Designing a nanobody against a MoaD/ThiS family protein

How does a binder cover a greasy patch while satisfying the charges and exposed backbone around it? That is the problem posed by this site on a MoaD/ThiS family protein from Belliella, where leucines, phenylalanines and prolines lie among lysines and polar loops. Every structure and binding outcome here is a computed prediction, with no measurement behind it.

Our target is: MKLIVKVFGRISEEIGESEFMIERSDNIASLKGEINAVYPQLKDLKFAIAVNKKLSTDSDKIPEGAEIALLPPFSGG

Our starting nanobody is: QVQLVESGGGLVQAGGSLRLSCAASGSISSTYVRGWYRQAPGKQRDFLAVIAPDGSTAYADSVKGRFTISRDNAKNTAYLQMNSLKVEDTAVYYCAAFNLDYPGEHYWGQGTQVTVSS

Predicted structure:
Amino acid sequence: MKLIVKVFGRISEEIGESEFMIERSDNIASLKGEINAVYPQLKDLKFAIAVNKKLSTDSDKIPEGAEIALLPPFSGG
Amino acid sequence: QVQLVESGGGLVQAGGSLRLSCAASGSISSTYVRGWYRQAPGKQRDFLAVIAPDGSTAYADSVKGRFTISRDNAKNTAYLQMNSLKVEDTAVYYCAAFNLDYPGEHYWGQGTQVTVSS
């Protein structure tokens, strides 16, 4: 069961896409792990994730059919 | 044409506070996520805070507890309250707006300088 993930800002530049499909994970922490496996260039970036237009935390569950957005990453200074 | 205009920047002593405003014009609606970013000299633009239409927020660890993002949809304006400022917070601060339905529709302001002196 795959979800569409929309990406913004530097994330889009790093992966060369404005959206992609990924298997649904049970929660945001697991989804981040799957994204980092598919796009290793993102592994050191922390990005905010919105689920159905609401900002999420790592423990939040992901409903079936959810729309996911990755907002431009945090970077170390 | 949509524009984002930052204001409220300036010079402030370490430990002080500033409040930045980001007024949006044009078609930026209440459904957009609003955000704040900064770029220090010689560094890449760095994420600080975002606020979703429902009021939910996310913050970078470096500013969590010191900075607060808020929005006033009636004025189409987002705010960044910055407390306990440090010299390391010196940067050009940019606001942003993201249409979550359409990734190609995102906007950046031109930036406002914040300088924190010891």
């Amino acid at each position: 069961m795959k979800l569409i993930v929309k990406v913004f800002g530097r994330i889009s530049e790093e992966i060369g896409e404005s959206e992609f499909m990924i298997e649904r994970s049970d929660n945001i922490a697991s989804l981040k792990g799957e994204i980092n496996a598919v796009y290793p260039q993102l592994k050191d970036l922390k990005f905010a994730i919105a689920v159905n237009k609401k900002l999420s935390t790592d423990s939040d569950k992901i409903p079936e059919g959810a729309e996911i957005a990755l907002l431009p990453p945090f970077s170390g200074g | 044409q949509v524009q984002l205009v930052e204001s409220g920047g300036g010079l402030v002593q370490a430990g002080g506070s500033l409040r930045l405003s980001c007024a949006a014009s044009g078609s930026i609606s209440s459904t957009y996520v609003r955000g704040w970013y900064r770029q220090a000299p010689g560094k890449q633009r760095d994420f600080l805070a975002v606020i979703a239409p429902d009021g939910s927020t996310a913050y970078a660890d470096s500013v969590k507890g010191r900075f607060t993002i808020s929005r006033d949809n009636a004025k189409n304006t987002a705010y960044l309250q910055m407390n306990s400022l440090k010299v390391e917070d010196t940067a050009v601060y940019y606001c942003a707006a993201f249409n979550l339905d359409y990734p190609g529709e995102h906007y950046w302001g031109q930036g406002t300088q914040v300088t924190v002196s010891s």

Numbering runs sequentially along each chain rather than by an antibody scheme, and residues belong to the binder unless marked as the target's. Each mutant is made from, and compared with, the best design so far, which we call the parent sequence.

1. Can you tell me whether D101W improves affinity? In CDR3, D101 forms a salt bridge with target K53 and a backbone hydrogen bond to target K6, but sits near the like charge of target E67. No, predicted affinity drops sharply, and we keep the parent sequence. The mutant cannot be placed reliably on the target, so we can only infer that losing the charge, adding a bulky ring, or both are responsible.

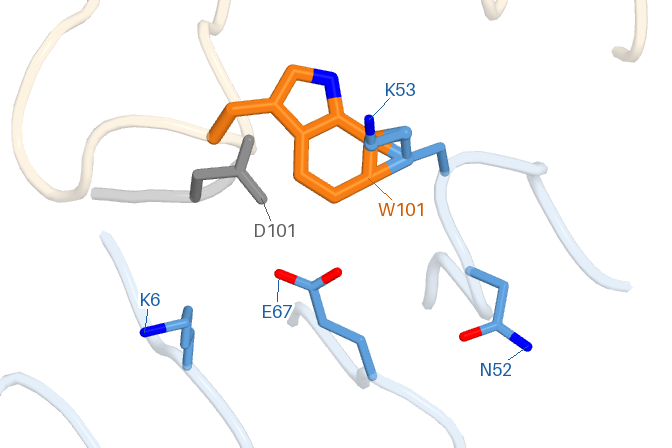
D101W is shown with target K6, N52, K53 and E67, with the old side chain gray, the new one orange and the target's residues blue. Each close-up shows one of several predicted models, with close polar atoms joined by dashes; the text follows the consensus of the predictions, so the two can differ.

2. How would you characterise the impact of P53Y, which replaces a CDR2 proline that only grazes target K53? The modelled bound state is stabilised, and this mutant becomes the parent sequence. Y53 itself makes no lasting contact. Elsewhere, T31, V33 and A58 settle against target K53, L71 and L55 respectively, while Q44 and D46 lose hydrogen bonds to target R10 and S75. The benefit is probably indirect, perhaps because removing proline lets the loop adjust.

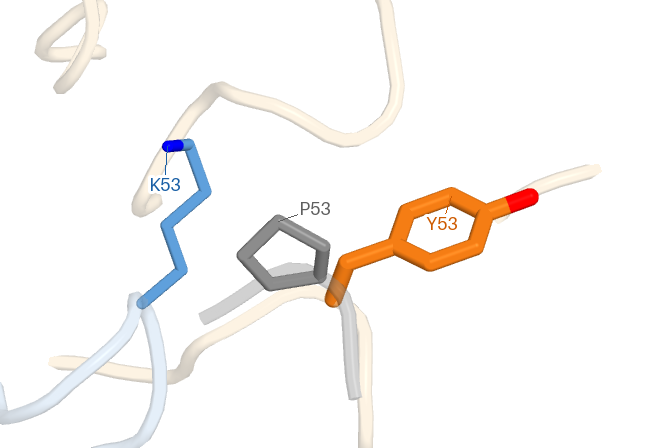
P53Y is shown beside target K53.

3. Does D54E/H106E tighten or loosen the complex? D54 in CDR2 rests against target K54, while H106 in CDR3 has no consistent partner. It tightens the modelled complex, and both replacements are carried forward. E54 still lies against target K54, and E106 hydrogen bonds to the backbone of target G9, while L100 gains contact with target A69. The new hydrogen bond is an attractive explanation, although this mutant alone cannot separate the replacements.

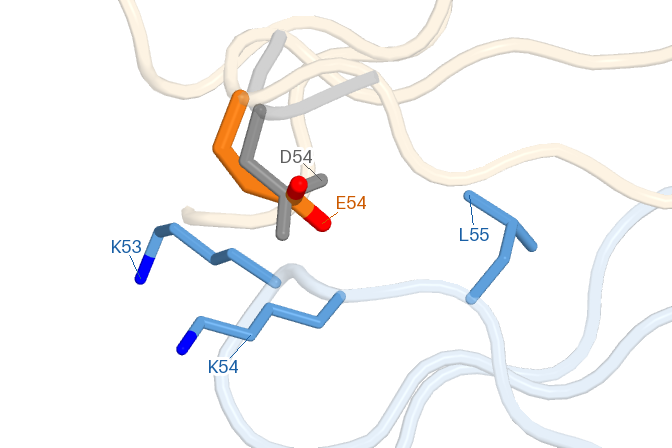
D54E is shown with target K53, K54 and L55.

4. True or false: E54D, which shortens the acid lying against target K54 again, strengthens binding? False; predicted binding is essentially unchanged, and the parent sequence keeps E54. Aspartate makes the same contact as glutamate. Since this mutant retains H106E and holds its ground, the previous gain most likely belongs to H106E.

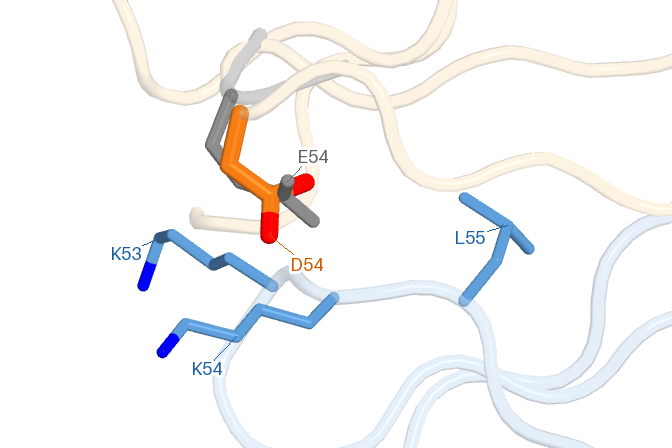
E54D is shown with target K53, K54 and L55.

5. Would you expect L100Y to improve affinity, given that this CDR3 leucine nestles among target F8, K53 and A69? No, computed affinity falls steeply, and L100 stays. Tyrosine touches target A50, K53 and A69 and even hydrogen bonds to that lysine's backbone. However, both it and F98 lose target F8, V50 loses target L71, and T31 loses target K53. The larger ring seems to disturb more packing than its hydrogen bond repays.

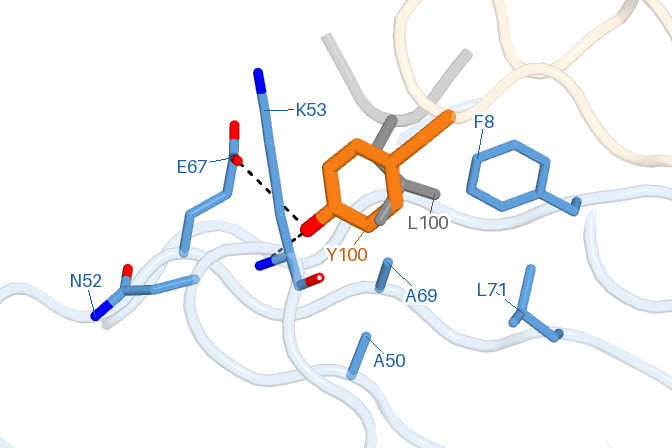
L100Y is shown among target residues including F8, A50, K53 and A69.

6. What does D101E do to the bound state, when the aspartate already pairs with target K53 and bonds through its backbone to target K6? The predicted bound state is practically unaltered, so we keep D101. Glutamate preserves both interactions and adds some packing against target K53, but remains near target E67. Apparently the charge matters more here than the exact reach.

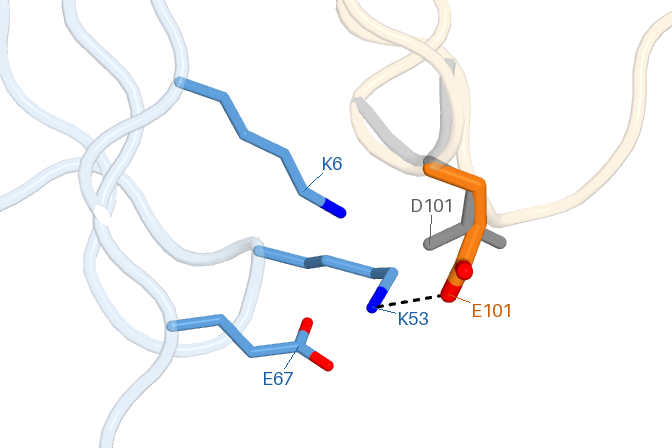
D101E is shown with target K6, K53 and E67.

7. Is the complex tighter or looser with S56I/N99L? S56 in CDR2 touches target L55 and hydrogen bonds to its backbone, while N99 in CDR3 just brushes target F8. The complex is predicted to be much looser, and neither replacement is kept. No dependable binding geometry emerges. Isoleucine lacks serine's hydroxyl, which suggests a cause, but N99L may also contribute.

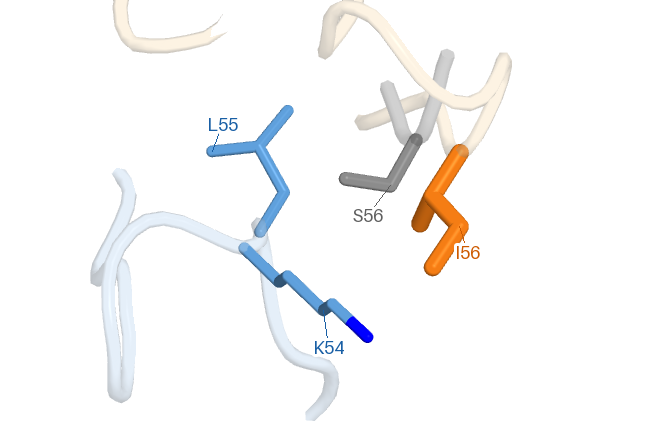
S56I is shown with target K54 and L55.

8. True or false: V50L strengthens binding by enlarging the CDR2 valine that sits against target L55 and L71? False; computed binding is about the same, and V50 remains. Leucine meets the same partners. A52 gains contact with target L55 as A58 loses it, and Y37 parts from target P72, so the extra carbon seems merely to redistribute the packing.

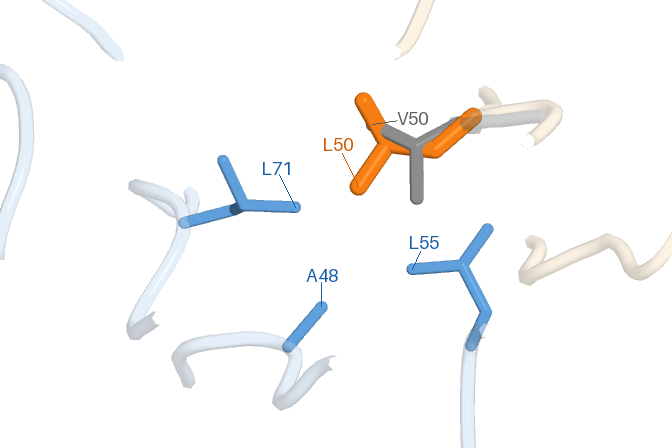
V50L is shown with target A48, L55 and L71.

9. Could you say whether P103V improves affinity? This CDR3 proline lies against target K6 and S18. Yes, predicted affinity improves, and V103 joins the parent sequence. Valine keeps those partners and also reaches target E19, although the backbone hydrogen bond from D101 to target K6 disappears. A branched side chain, free of proline's ring constraint, may fit better against these target strands.

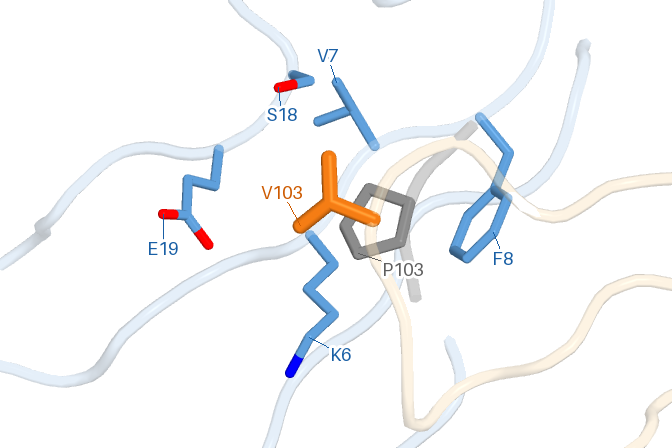
P103V is shown with target K6, V7, F8, S18 and E19.

10. How does the bound state respond to S56Y, which puts an aromatic side chain in place of the serine bonded to the backbone of target L55? It is strongly destabilised in the model, and we retain S56. The mutant has no trustworthy placement from which to read contacts. Tyrosine also carries a hydroxyl, but presumably holds it too far out to do serine's job.

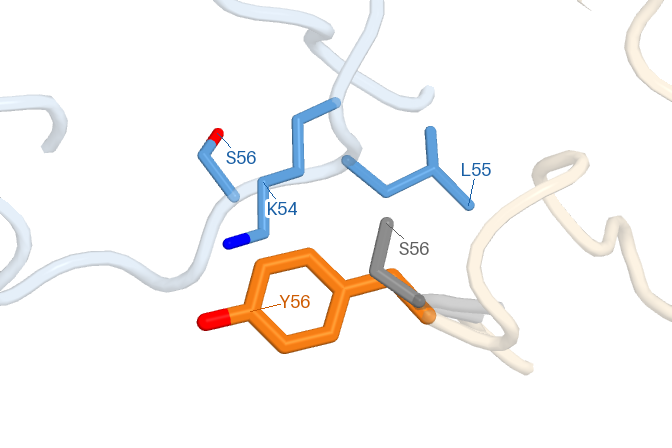
Binder replacement S56Y is shown with target K54, L55 and S56.

11. Does S56M, offering a flexible chain where serine touches and hydrogen bonds to target L55, tighten or loosen the complex? It loosens the modelled complex greatly, so the parent sequence stands. Methionine contacts target L55 and the target's own S56, but the hydrogen bond is gone. A52 and D101 gain some packing, while T31 loses target K53 and D46 loses target F74 and the backbone of target S75. Taken together, the mutants at this position suggest that greasy contact cannot substitute for a small hydrogen-bonding residue.

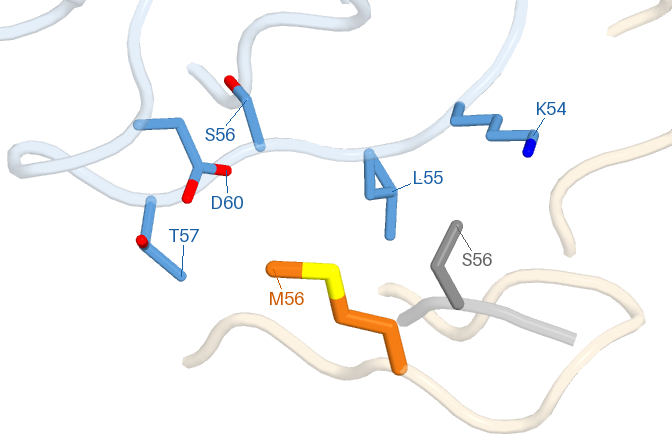
Binder replacement S56M is shown with target K54, L55, S56, T57 and D60.

12. True or false: S30G/L100V strengthens binding? S30 in CDR1 hardly reaches target K53, whereas L100 contacts target F8, K53 and A69. False; predicted binding gets far weaker, and both replacements are dropped. G30 remains peripheral, V100 keeps target K53 and A69 but misses target F8, and F47 loses its backbone hydrogen bond with target P73. Valine may simply be too short, though we cannot exclude added flexibility from the glycine.

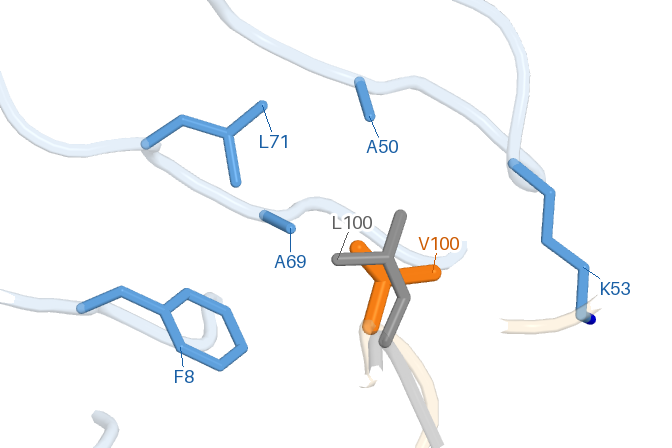
L100V is shown with target F8, A50, K53, A69 and L71.

13. Can you tell me whether F98Y improves affinity? This CDR3 ring lies against target F8, L71 and P72. No, computed affinity drops, and F98 stays. Tyrosine keeps the same neighbours, yet D46 loses its contact with target F74 and its hydrogen bonds to target S75. A hydroxyl is plausibly costly in such nonpolar surroundings, and accommodating it may shift the binder.

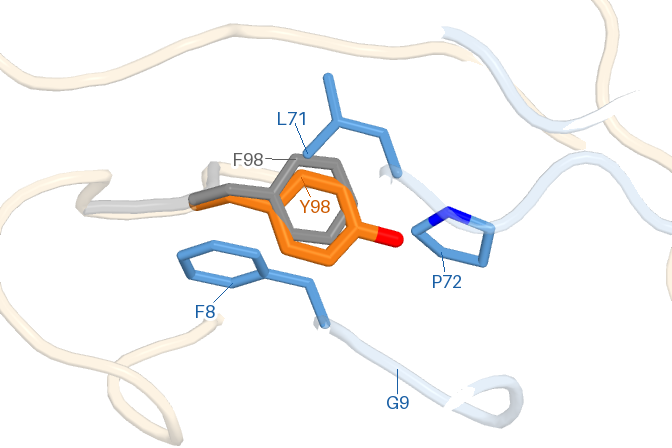
F98Y is shown with target F8, G9, L71 and P72.

14. How would you describe the effect of A52I, at a CDR2 alanine that only skims target K53, K54 and L55? The predicted bound state is severely destabilised, and we keep alanine. No convincing arrangement of the complex emerges, so contacts cannot explain the result. Light contact need not mean spare room, and isoleucine may crowd either the target loop or its own.

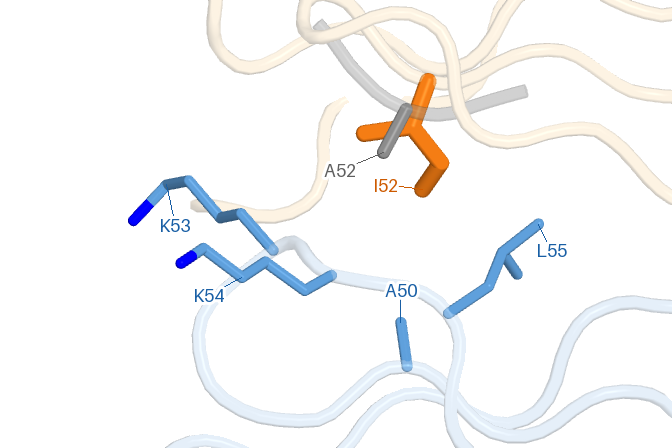
A52I is shown with target A50, K53, K54 and L55.

15. Will A58I/V103P tighten or loosen the complex? A58 in CDR2 touches target L55, and V103 touches target K6, S18 and E19. It loosens the modelled complex, and the parent sequence is unchanged. I58 adds target A48, A52 meets target L55, and D101 regains its backbone bond to target K6, but P103 gives up target E19. Undoing the helpful P103V could account for the loss, which leaves the effect of A58I uncertain.

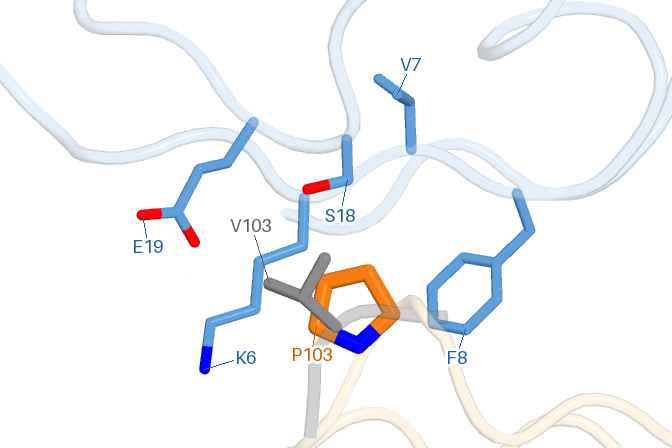
V103P is shown with target K6, V7, F8, S18 and E19.

16. True or false: T57F, at a CDR2 threonine in only glancing contact with target L55, strengthens binding? True, predicted binding improves, and F57 enters the parent sequence. The ring itself still scarcely meets target L55, and the new contact lies elsewhere, between framework K43 and target G77. The local contacts do not explain the gain, which may come from how the binder holds its own shape.

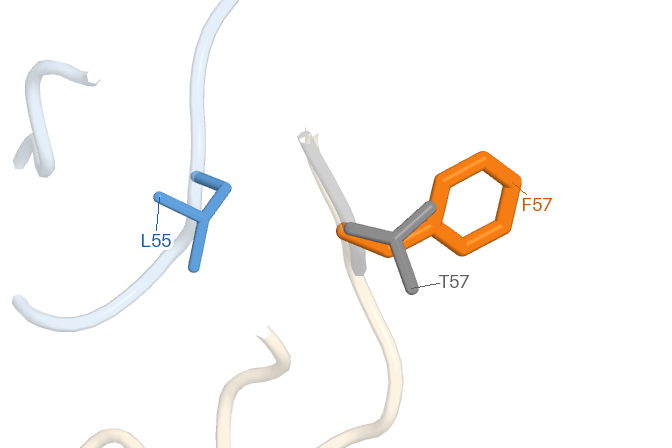
T57F is shown beside target L55.

17. Would you say F57G improves affinity, given how little the phenylalanine touches target L55? No, predicted affinity drops a long way, and F57 is retained. Glycine is just as marginal against target L55, but K43 leaves target G77 and F47 loses its backbone bond with target P73. With phenylalanine ahead of threonine and glycine faring poorly, a reasonable inference is that a substantial side chain here steadies the binder.

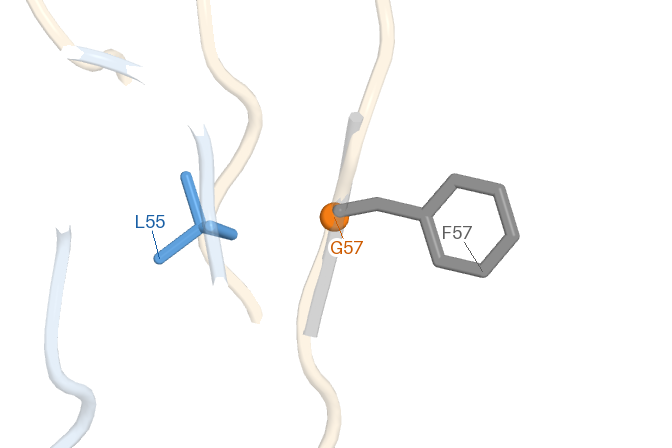
F57G is shown beside target L55.

18. What is the impact of L100K on the bound state, where leucine fits against target F8, K53 and A69? The computed bound state is heavily destabilised, and L100 stays. The mutant's position on the target is too uncertain to interpret. Lysine would bring a positive charge into a nonpolar spot beside another lysine, so both the loss of surrounding water and repulsion are likely penalties.

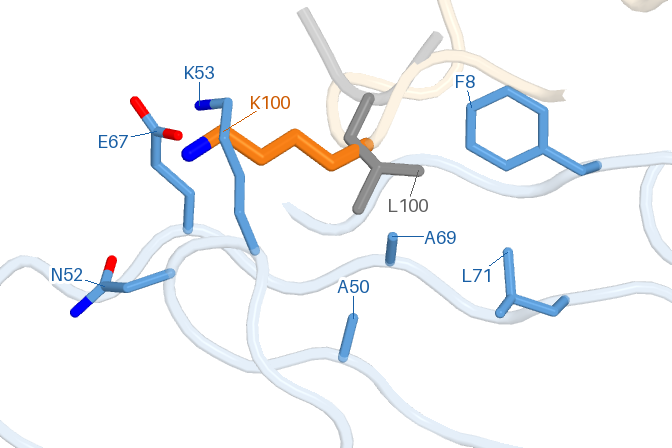
L100K is overlaid on the parent's pose, among target residues including F8, K53, A69 and L71.

19. Does A58M, lengthening the alanine that rests on target L55, tighten or loosen the complex? It loosens the predicted complex, and we keep A58. Methionine trades target L55 for target A48, while V50 loses target L71, K43 loses target G77, and D46 loses its bond to the backbone of target S75. As may also be true of isoleucine here, extra bulk seems to cost more than reaching a new neighbour earns.

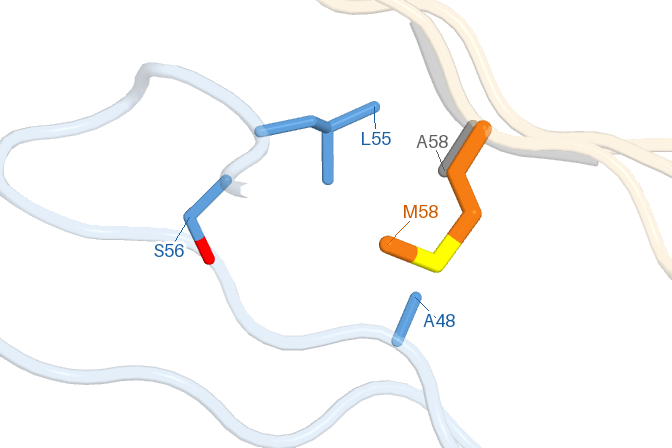
A58M is shown with target A48, L55 and S56.

The best design overall carries P53Y/D54E/T57F/P103V/H106E. It is predicted to bind far better than the starting nanobody, and its interface is modelled with confidence.

Its sequence is: QVQLVESGGGLVQAGGSLRLSCAASGSISSTYVRGWYRQAPGKQRDFLAVIAYEGSFAYADSVKGRFTISRDNAKNTAYLQMNSLKVEDTAVYYCAAFNLDYVGEEYWGQGTQVTVSS

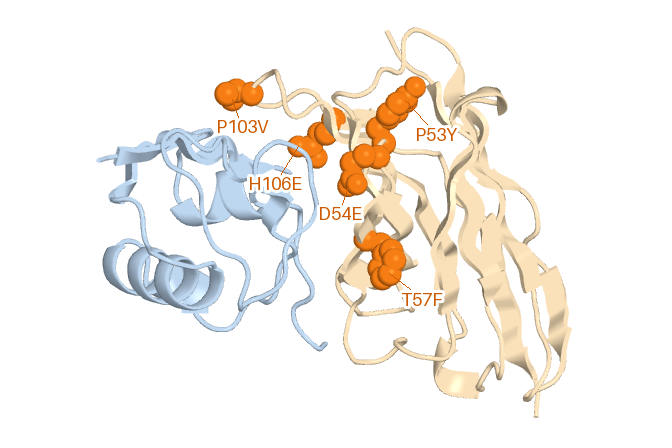
The whole final complex is shown with the target pale blue, the binder pale orange and the side chains that differ from the start as orange spheres.

So what does this target want from a binder? The predictions favor a closely fitted nonpolar centre, with phenylalanine at 98 against target F8, L71 and P72, leucine at 100 against target F8, K53 and A69, and valine or leucine at 50 against target L55 and L71. Around it they favor well-placed polar groups: serine at 56 for the backbone of target L55, either acid at 101 for target K53, and glutamate at 106 for the backbone of target G9. Framework Y37, D46 and F47 hold the target's tail from P72 to S75 in the model, though no replacement tests them.

The predictions also prefer tyrosine at 53 and valine at 103 to proline, favor phenylalanine at 57, and accept either acid at 54. The benefits at 53 and 57 appear to be indirect. They argue against added bulk at 52, 56 and 58, glycine at 57, a hydroxyl on the ring at 98, tryptophan at 101, and tyrosine, lysine or probably valine at 100.